Engineer: The binder covers a patch of strands and loops on a bacterial 5-hydroxyisourate hydrolase.

The target sequence is: MGLSTHILDLVTGMPAKGVKVSLSIDGEPAGESVTNDDGRCTDLLGARPLKAGVYRLVFHAGDYLGRSDEPPFFDVIPIDFTVTDTERHYHVPLLLSPFGYSTYRGS

The starting minibinder, our first baseline, is: GEEELIELAKERAKNLKDVLGDDPDKEIVKEQYKLLLRYLKKYVKKKDPYLVGKFQRQFAKEFNKEFKDLDIDPEEYQ

In silico complex, binder last:
Amino acid sequence: MGLSTHILDLVTGMPAKGVKVSLSIDGEPAGESVTNDDGRCTDLLGARPLKAGVYRLVFHAGDYLGRSDEPPFFDVIPIDFTVTDTERHYHVPLLLSPFGYSTYRGS
Amino acid sequence: GEEELIELAKERAKNLKDVLGDDPDKEIVKEQYKLLLRYLKKYVKKKDPYLVGKFQRQFAKEFNKEFKDLDIDPEEYQ
Repeated sequence: MGLSTHILDLVTGMPAKGVKVSLSIDGEPAGESVTNDDGRCTDLLGARPLKAGVYRLVFHAGDYLGRSDEPPFFDVIPIDFTVTDTERHYHVPLLLSPFGYSTYRGS
Repeated sequence: GEEELIELAKERAKNLKDVLGDDPDKEIVKEQYKLLLRYLKKYVKKKDPYLVGKFQRQFAKEFNKEFKDLDIDPEEYQ
């Protein structure tokens, strides 16, 4: 699989399970999944090869960040990135805090 | 206890390594280390405030096992 993501909850230091993640490519819906016990999605592209284009991952973090006493600051977190080299793997993780996040191109 | 503190440090360092993937940017790693350490110190302080220093040193040790090129100084991010 040429695209992976992984969510770490920085408050707990644990993988973020149960976060809905959707993928679109050049504006067209391409996949949707929910993070597993390891905080990973395994089926966003399924068996499909990468194609060049503008990819958007949308992390539905709000439901995960929701606590009983306070609504979450983030609702959804969209990350746009460009795929040009279709022969490499793209790892696009989310390191998630209540009031901040980080992402980057990993391997 | 101390054994639980060691296991916590090991697990959380491994989790950070796993999410960051192979060959992450050093500045990203250091930033995430500082943020994660801050939250974990709050957790340890609630359990036993006298163990916070030991935890910080242990977490740096475990983190340096996972990210060998960084040589995090346990005293620098207090």

What does that surface offer?

Analyst: A hydrophobic stretch formed by the target's Leu8, Leu10, Leu95 and Tyr104, with accessible backbone at Thr12 and Gly13. The binder's first two helices lie against it. All structures and binding effects here are computed, not measured in a laboratory.

Engineer: Does binding get worse or better with Tyr39→Asn in the binder's second helix?

Analyst: Better, most likely, so it enters the baseline. Tyrosine packs against the target's Leu10 and Val11. Asparagine still meets Val11, and its short amide hydrogen-bonds to the Leu10 backbone, which probably explains the gain.

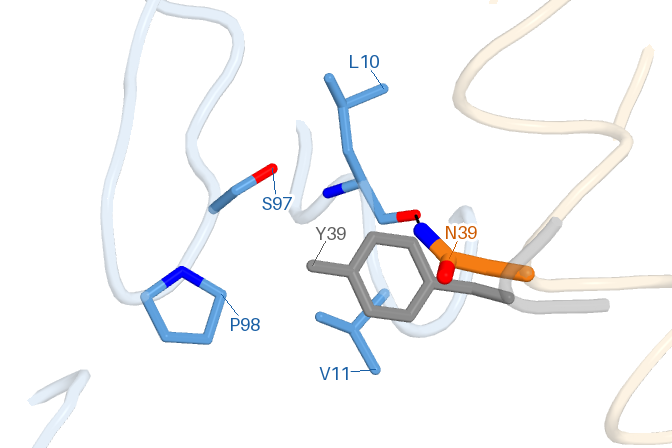
Tyr39→Asn near target Leu10 and Val11, with the old side chain gray, the new one orange and target residues blue. Each close-up shows one of several predicted models, with close polar atoms joined by dashes; the text counts only contacts that most of the models share.

Engineer: If we then make Asn39→Met, does binding suffer?

Analyst: Yes, severely, by prediction, and asparagine stays. The mutant has no reliable docked position. Methionine is longer and lacks the amide, so it presumably cannot replace the bond to the target's Leu10.

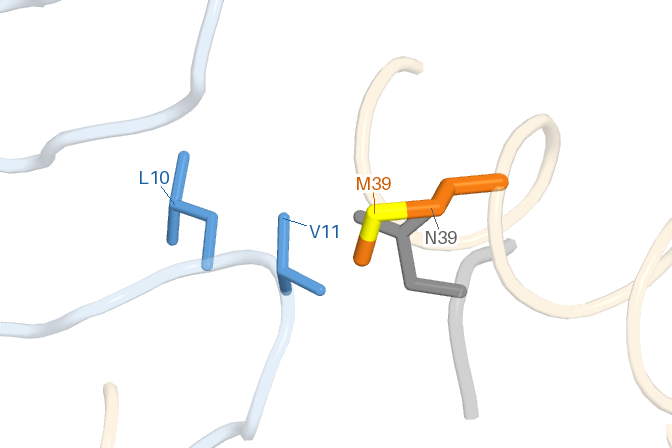
Asn39→Met beside target Leu10 and Val11.

Engineer: Can Leu36→Val, in the same helix, out-bind the baseline?

Analyst: No, it is predicted to fall short. Leucine rests on the target's Leu10, whereas the shorter valine only grazes Leu8, Leu10 and Leu95. Binder Leu16 and Leu20 also lose packing, and new contacts elsewhere apparently fail to compensate.

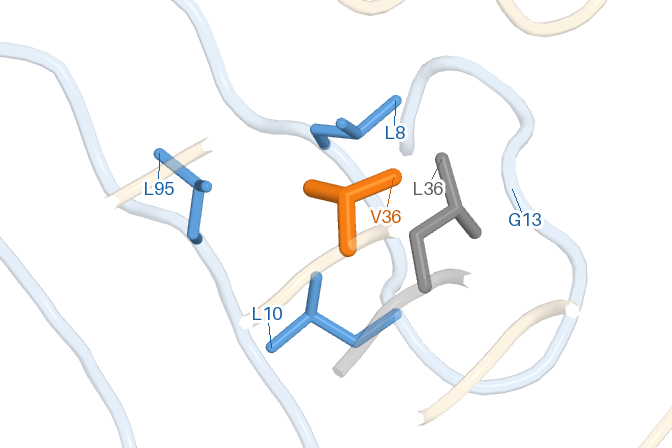
Leu36→Val among target Leu8, Leu10 and Leu95.

Engineer: Is Leu16→Phe + Leu35→Ala better or worse?

Analyst: Worse, most likely. Phenylalanine, in the first helix, keeps leucine's contact with target Leu8. Alanine, in the second, gives up target Leu10, and binder Leu20 slips off target Leu95. Lost packing is a plausible cause, but neither substitution is tested alone.

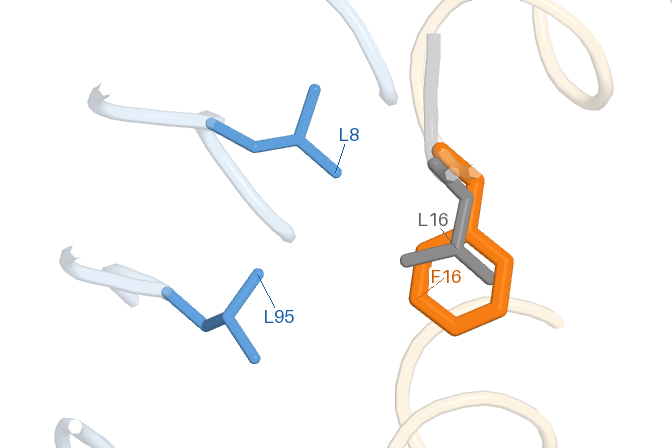
Leu16→Phe with target Leu8 and Leu95.

Engineer: Would Leu36→Glu hurt binding?

Analyst: Yes, the predicted loss is large, with no convincing bound arrangement. A carboxylate replaces the hydrocarbon against the target's Leu10, and burying an unpaired charge is costly. Together with the valine result, this suggests a need for both reach and nonpolar character.

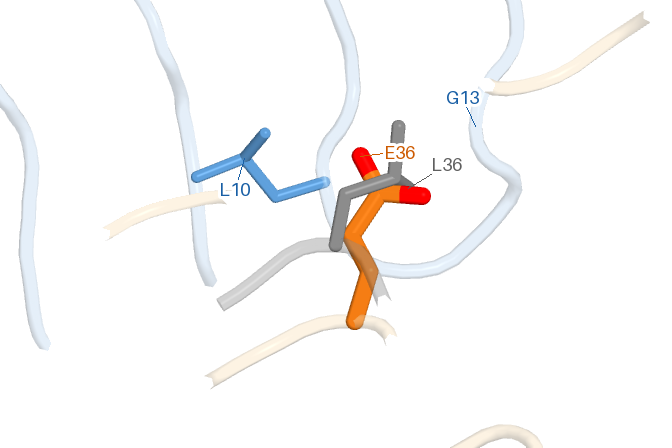
Leu36→Glu near target Leu10 and Gly13.

Engineer: Can Val19→Glu + Leu36→Val beat the baseline?

Analyst: No, it falls far short in the prediction, and its placement is uncertain. Binder Val19 normally nestles against the target's His6, Leu8 and Leu95, with a backbone hydrogen bond to His91. Leu36→Val alone costs less, so a charge in that largely greasy site probably adds damage.

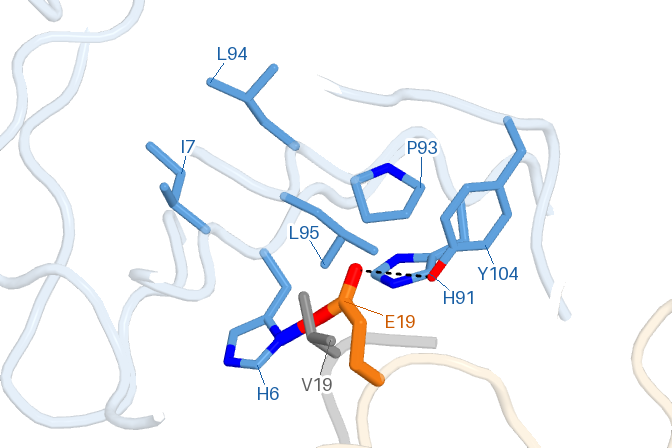
Val19→Glu near target His6, His91 and Leu95.

Engineer: Which way does Leu16→Ala + Leu40→Gln move binding?

Analyst: Far downward, most likely, and no dependable complex emerges. Binder Leu16 normally covers target Leu8, while Leu40, in the second helix, just brushes target Thr12. Both substitutions remove hydrophobic bulk, and their effects cannot be separated.

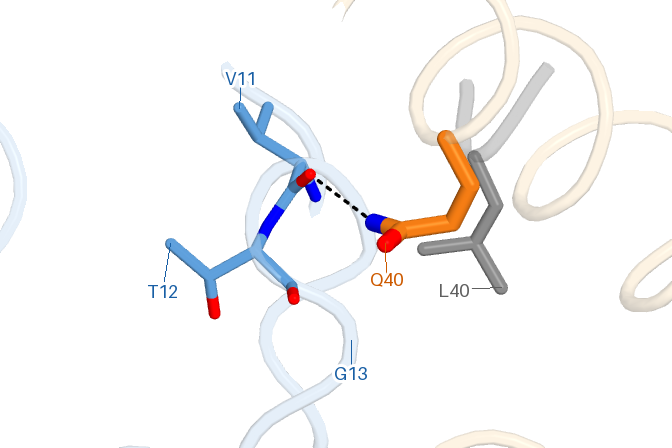
Leu40→Gln beside target Val11, Thr12 and Gly13.

Engineer: Does binding suffer with Leu40→Asn alone?

Analyst: Yes, heavily, according to the prediction. Like leucine, asparagine hardly reaches the target, skimming Val11 and Thr12. Farther away, binder Pro24 leaves target Tyr104, and binder Gln32 loses its hydrogen bond to target Ser102. Leucine may support the helices' arrangement, since its own contacts explain little.

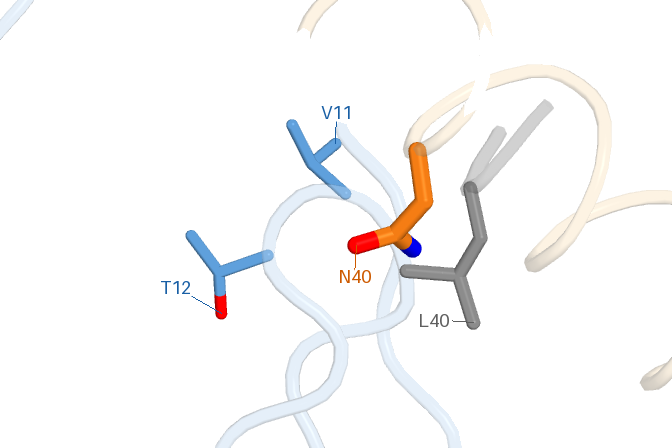
Leu40→Asn next to target Val11 and Thr12.

Engineer: Can Asn15→Thr, in the first helix, outdo the baseline?

Analyst: No, the prediction is roughly a tie, so asparagine remains. Threonine trades a hydrogen bond to the target's Gly13 backbone for packing on Pro15. Binder Asp18 gains a salt bridge to target Arg40, while binder Leu16 and Val19 lose some packing. These changes seem to cancel.

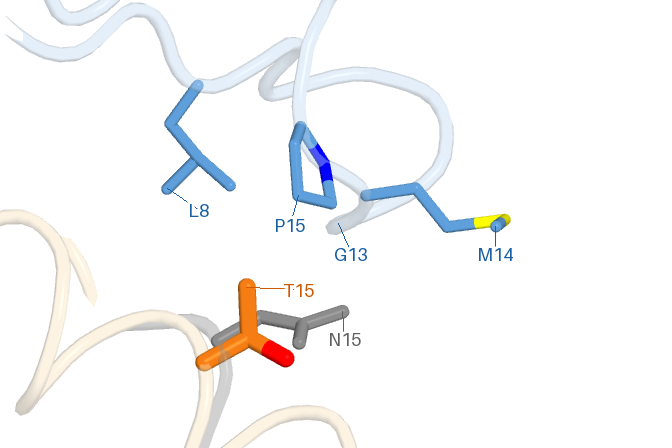
Asn15→Thr with target Gly13, Met14 and Pro15.

Engineer: Does Tyr43→Ile make binding worse or better?

Analyst: Better, most likely, and it joins the baseline. Tyrosine, in the second helix, has no stable contact with the target, and isoleucine only lightly touches Val11 and Thr12. A compact nonpolar group may suit this edge, but such faint contacts leave the reason open.

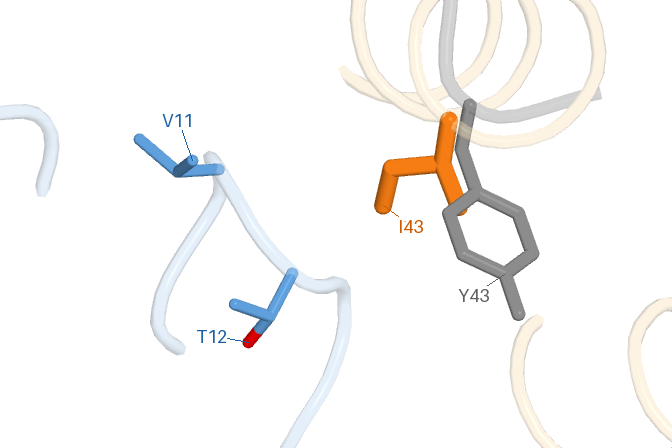
Tyr43→Ile near target Val11 and Thr12.

Engineer: If we make Gln32→Ile, is binding harmed?

Analyst: Yes, it is expected to weaken. From the second helix, glutamine packs against target Leu95 and hydrogen-bonds to Ser102. Isoleucine keeps Leu95 and adds Leu10, but its side chain cannot hydrogen-bond. The extra hydrophobic contact apparently does not repay that loss.

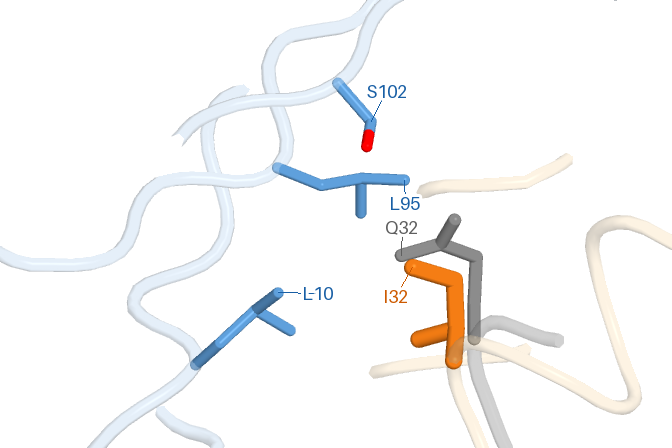
Gln32→Ile among target Leu10, Leu95 and Ser102.

Engineer: Can Leu8→Phe + Lys26→Pro + Leu35→Ile out-bind the baseline?

Analyst: Yes, the prediction says it can, and all three carry forward. Binder positions 8 and 26, in the first and second helices, make no lasting target contact before or after. Isoleucine sits on target Leu10 as leucine does. The contacts do not explain the gain, and no single substitution can claim it.

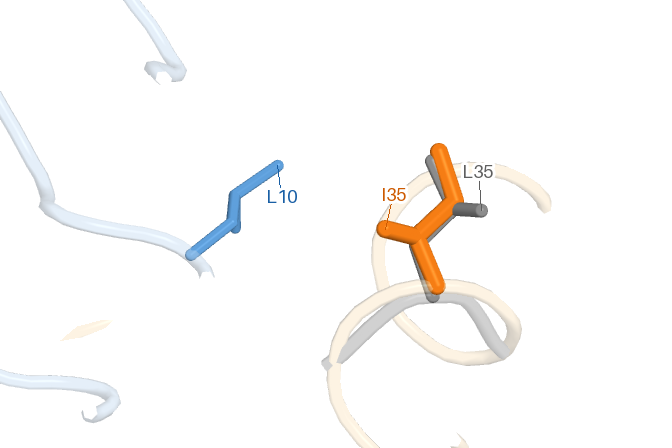
Leu35→Ile beside target Leu10.

Engineer: Is binding better or worse with Glu11→Met + Asp18→Gln + Leu20→Ala, all in the first helix?

Analyst: Worse, most likely. Position 11 still meets target Met14, and position 18 keeps its backbone hydrogen bond to target His6. Alanine preserves the backbone bond to target Tyr104 but loses leucine's packing on Leu95 and Tyr104. That is the natural suspect, though this mutant does not isolate it.

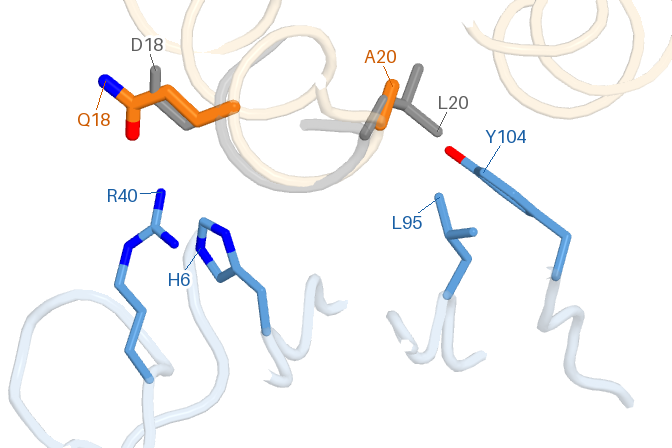
Leu20→Ala and Asp18→Gln with target His6, Arg40, Leu95 and Tyr104.

Engineer: Would Glu11→Arg + Leu20→Met + Leu40→Tyr cost us binding?

Analyst: Yes, a great deal, as modelled. Arginine retains target Met14, and methionine keeps Tyr104 but loses Leu95. Tyrosine adds packing on target Thr12 and Gly13, plus a hydrogen bond to the Gly13 backbone. Meanwhile, binder Gln32 loses target Ser102 and binder Asn39 loses target Val11. The bulky ring might displace the second helix, but the blame cannot be assigned.

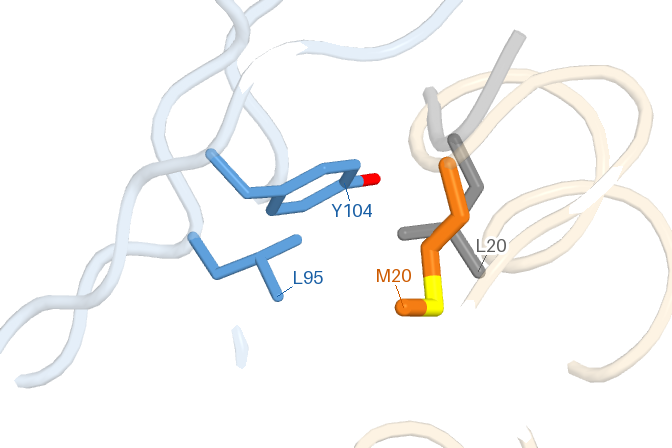
Leu20→Met near target Leu95 and Tyr104.

Engineer: Can Arg12→Ser, in the first helix, surpass the baseline?

Analyst: No, its predicted binding is weaker. Arginine hydrogen-bonds to the target's Thr12 backbone and lies along Gly13 and Met14. Serine seems too short for either job and merely grazes Gly13, although binder Asn15 picks up target Pro15.

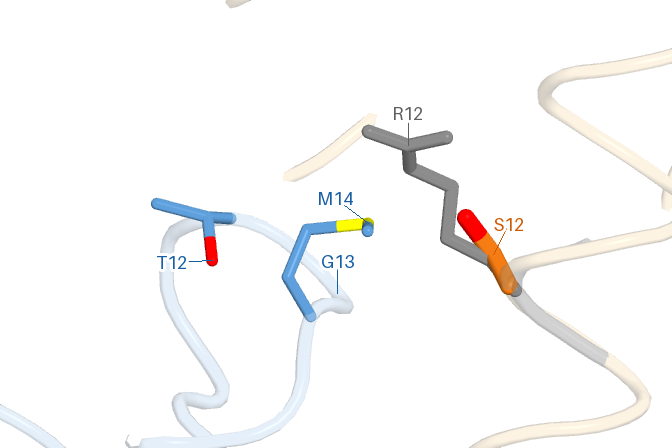
Arg12→Ser beside target Thr12, Gly13 and Met14.

Engineer: Does Asn15→Gly strengthen or weaken binding?

Analyst: Most likely it weakens it greatly. The hydrogen bond to target Gly13 disappears, leaving only a faint touch on target Leu8. Threonine also lacks that bond yet ties, so the likelier problem is having no side chain at all, perhaps compounded by glycine loosening the helix.

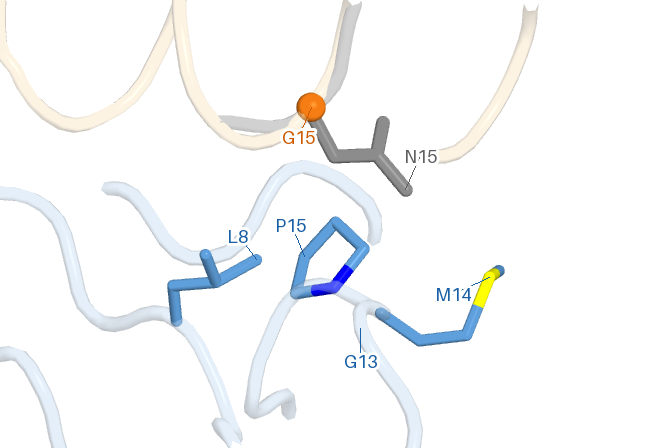
Asn15→Gly near target Leu8, Gly13 and Pro15.

Engineer: Does binding suffer with Glu11→Lys?

Analyst: No, it is predicted to hold about steady, and the baseline keeps glutamate. Both side chains lean on the target's Met14. Reversing the charge matters little, which suggests that their hydrocarbon stems make the contact.

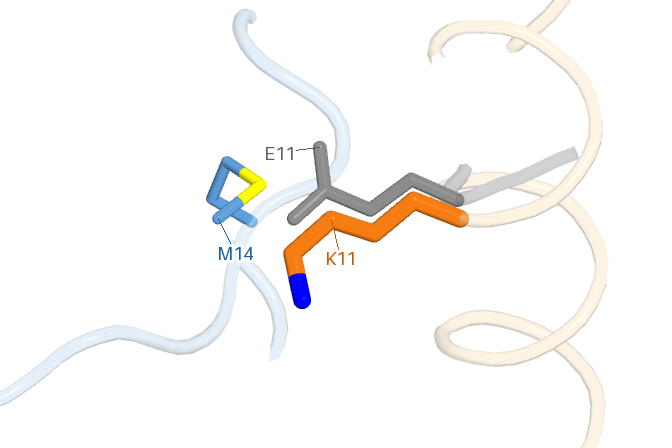
Glu11→Lys beside target Met14.

Engineer: Can Ile28→Phe + Phe63→Val out-bind the baseline?

Analyst: Yes, by prediction it can, and both are kept. Isoleucine, in the second helix, meets only target Tyr104, while phenylalanine spans Leu95, Ser102 and Tyr104. Position 63, in the third helix, has no persistent target contact either way. The broader packing may outweigh the loss of binder Gln32's bond to target Ser102, though the ring's contribution is not isolated.

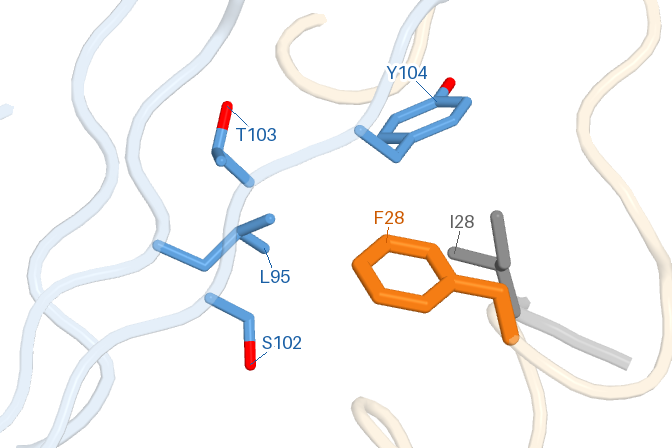
Ile28→Phe against target Leu95, Ser102 and Tyr104.

Engineer: Which design comes out best overall?

Analyst: That last mutant, which combines Leu8→Phe + Lys26→Pro + Ile28→Phe + Leu35→Ile + Tyr39→Asn + Tyr43→Ile + Phe63→Val. It is predicted to bind far better than the start, with a confidently modelled interface.

Its sequence is: GEEELIEFAKERAKNLKDVLGDDPDPEFVKEQYKILLRNLKKIVKKKDPYLVGKFQRQFAKEVNKEFKDLDIDPEEYQ

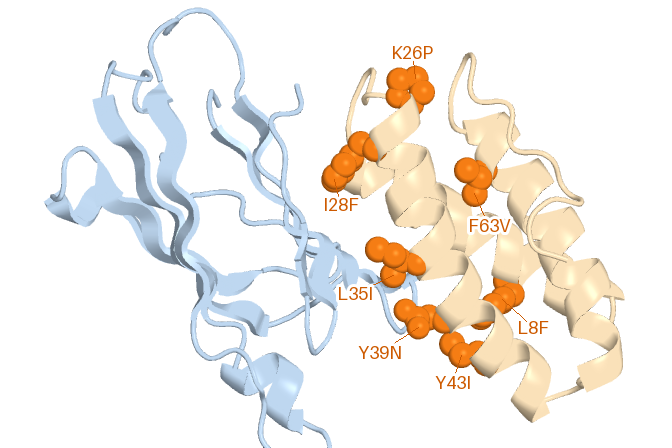
The final complex, with the target pale blue, the binder pale orange and side chains that differ from the start as orange spheres.

Engineer: So what does this target want from a binder?

Analyst: The predictions favor nonpolar cover over its leucines and Tyr104. The binder's Leu16, Val19, Leu20 and Phe28 lie over the region of target Leu8, Leu95 and Tyr104, while its Ile35 and Leu36 cover target Leu10.

Around that core, they favor polar groups that reach the target's backbone: binder Arg12 to Thr12, Asn39 to Leu10, and Asn15 to Gly13, although threonine serves about equally at position 15. At binder position 32 they prefer glutamine to isoleucine, and at 43 isoleucine to tyrosine. Position 11 accepts either charge.

They argue against charge at binder position 36 and probably 19, shortened side chains at 12 and 36, glycine at 15 and methionine at 39. They also favor keeping binder Leu40, because every mutant that replaces it fares far worse, however little it touches the target.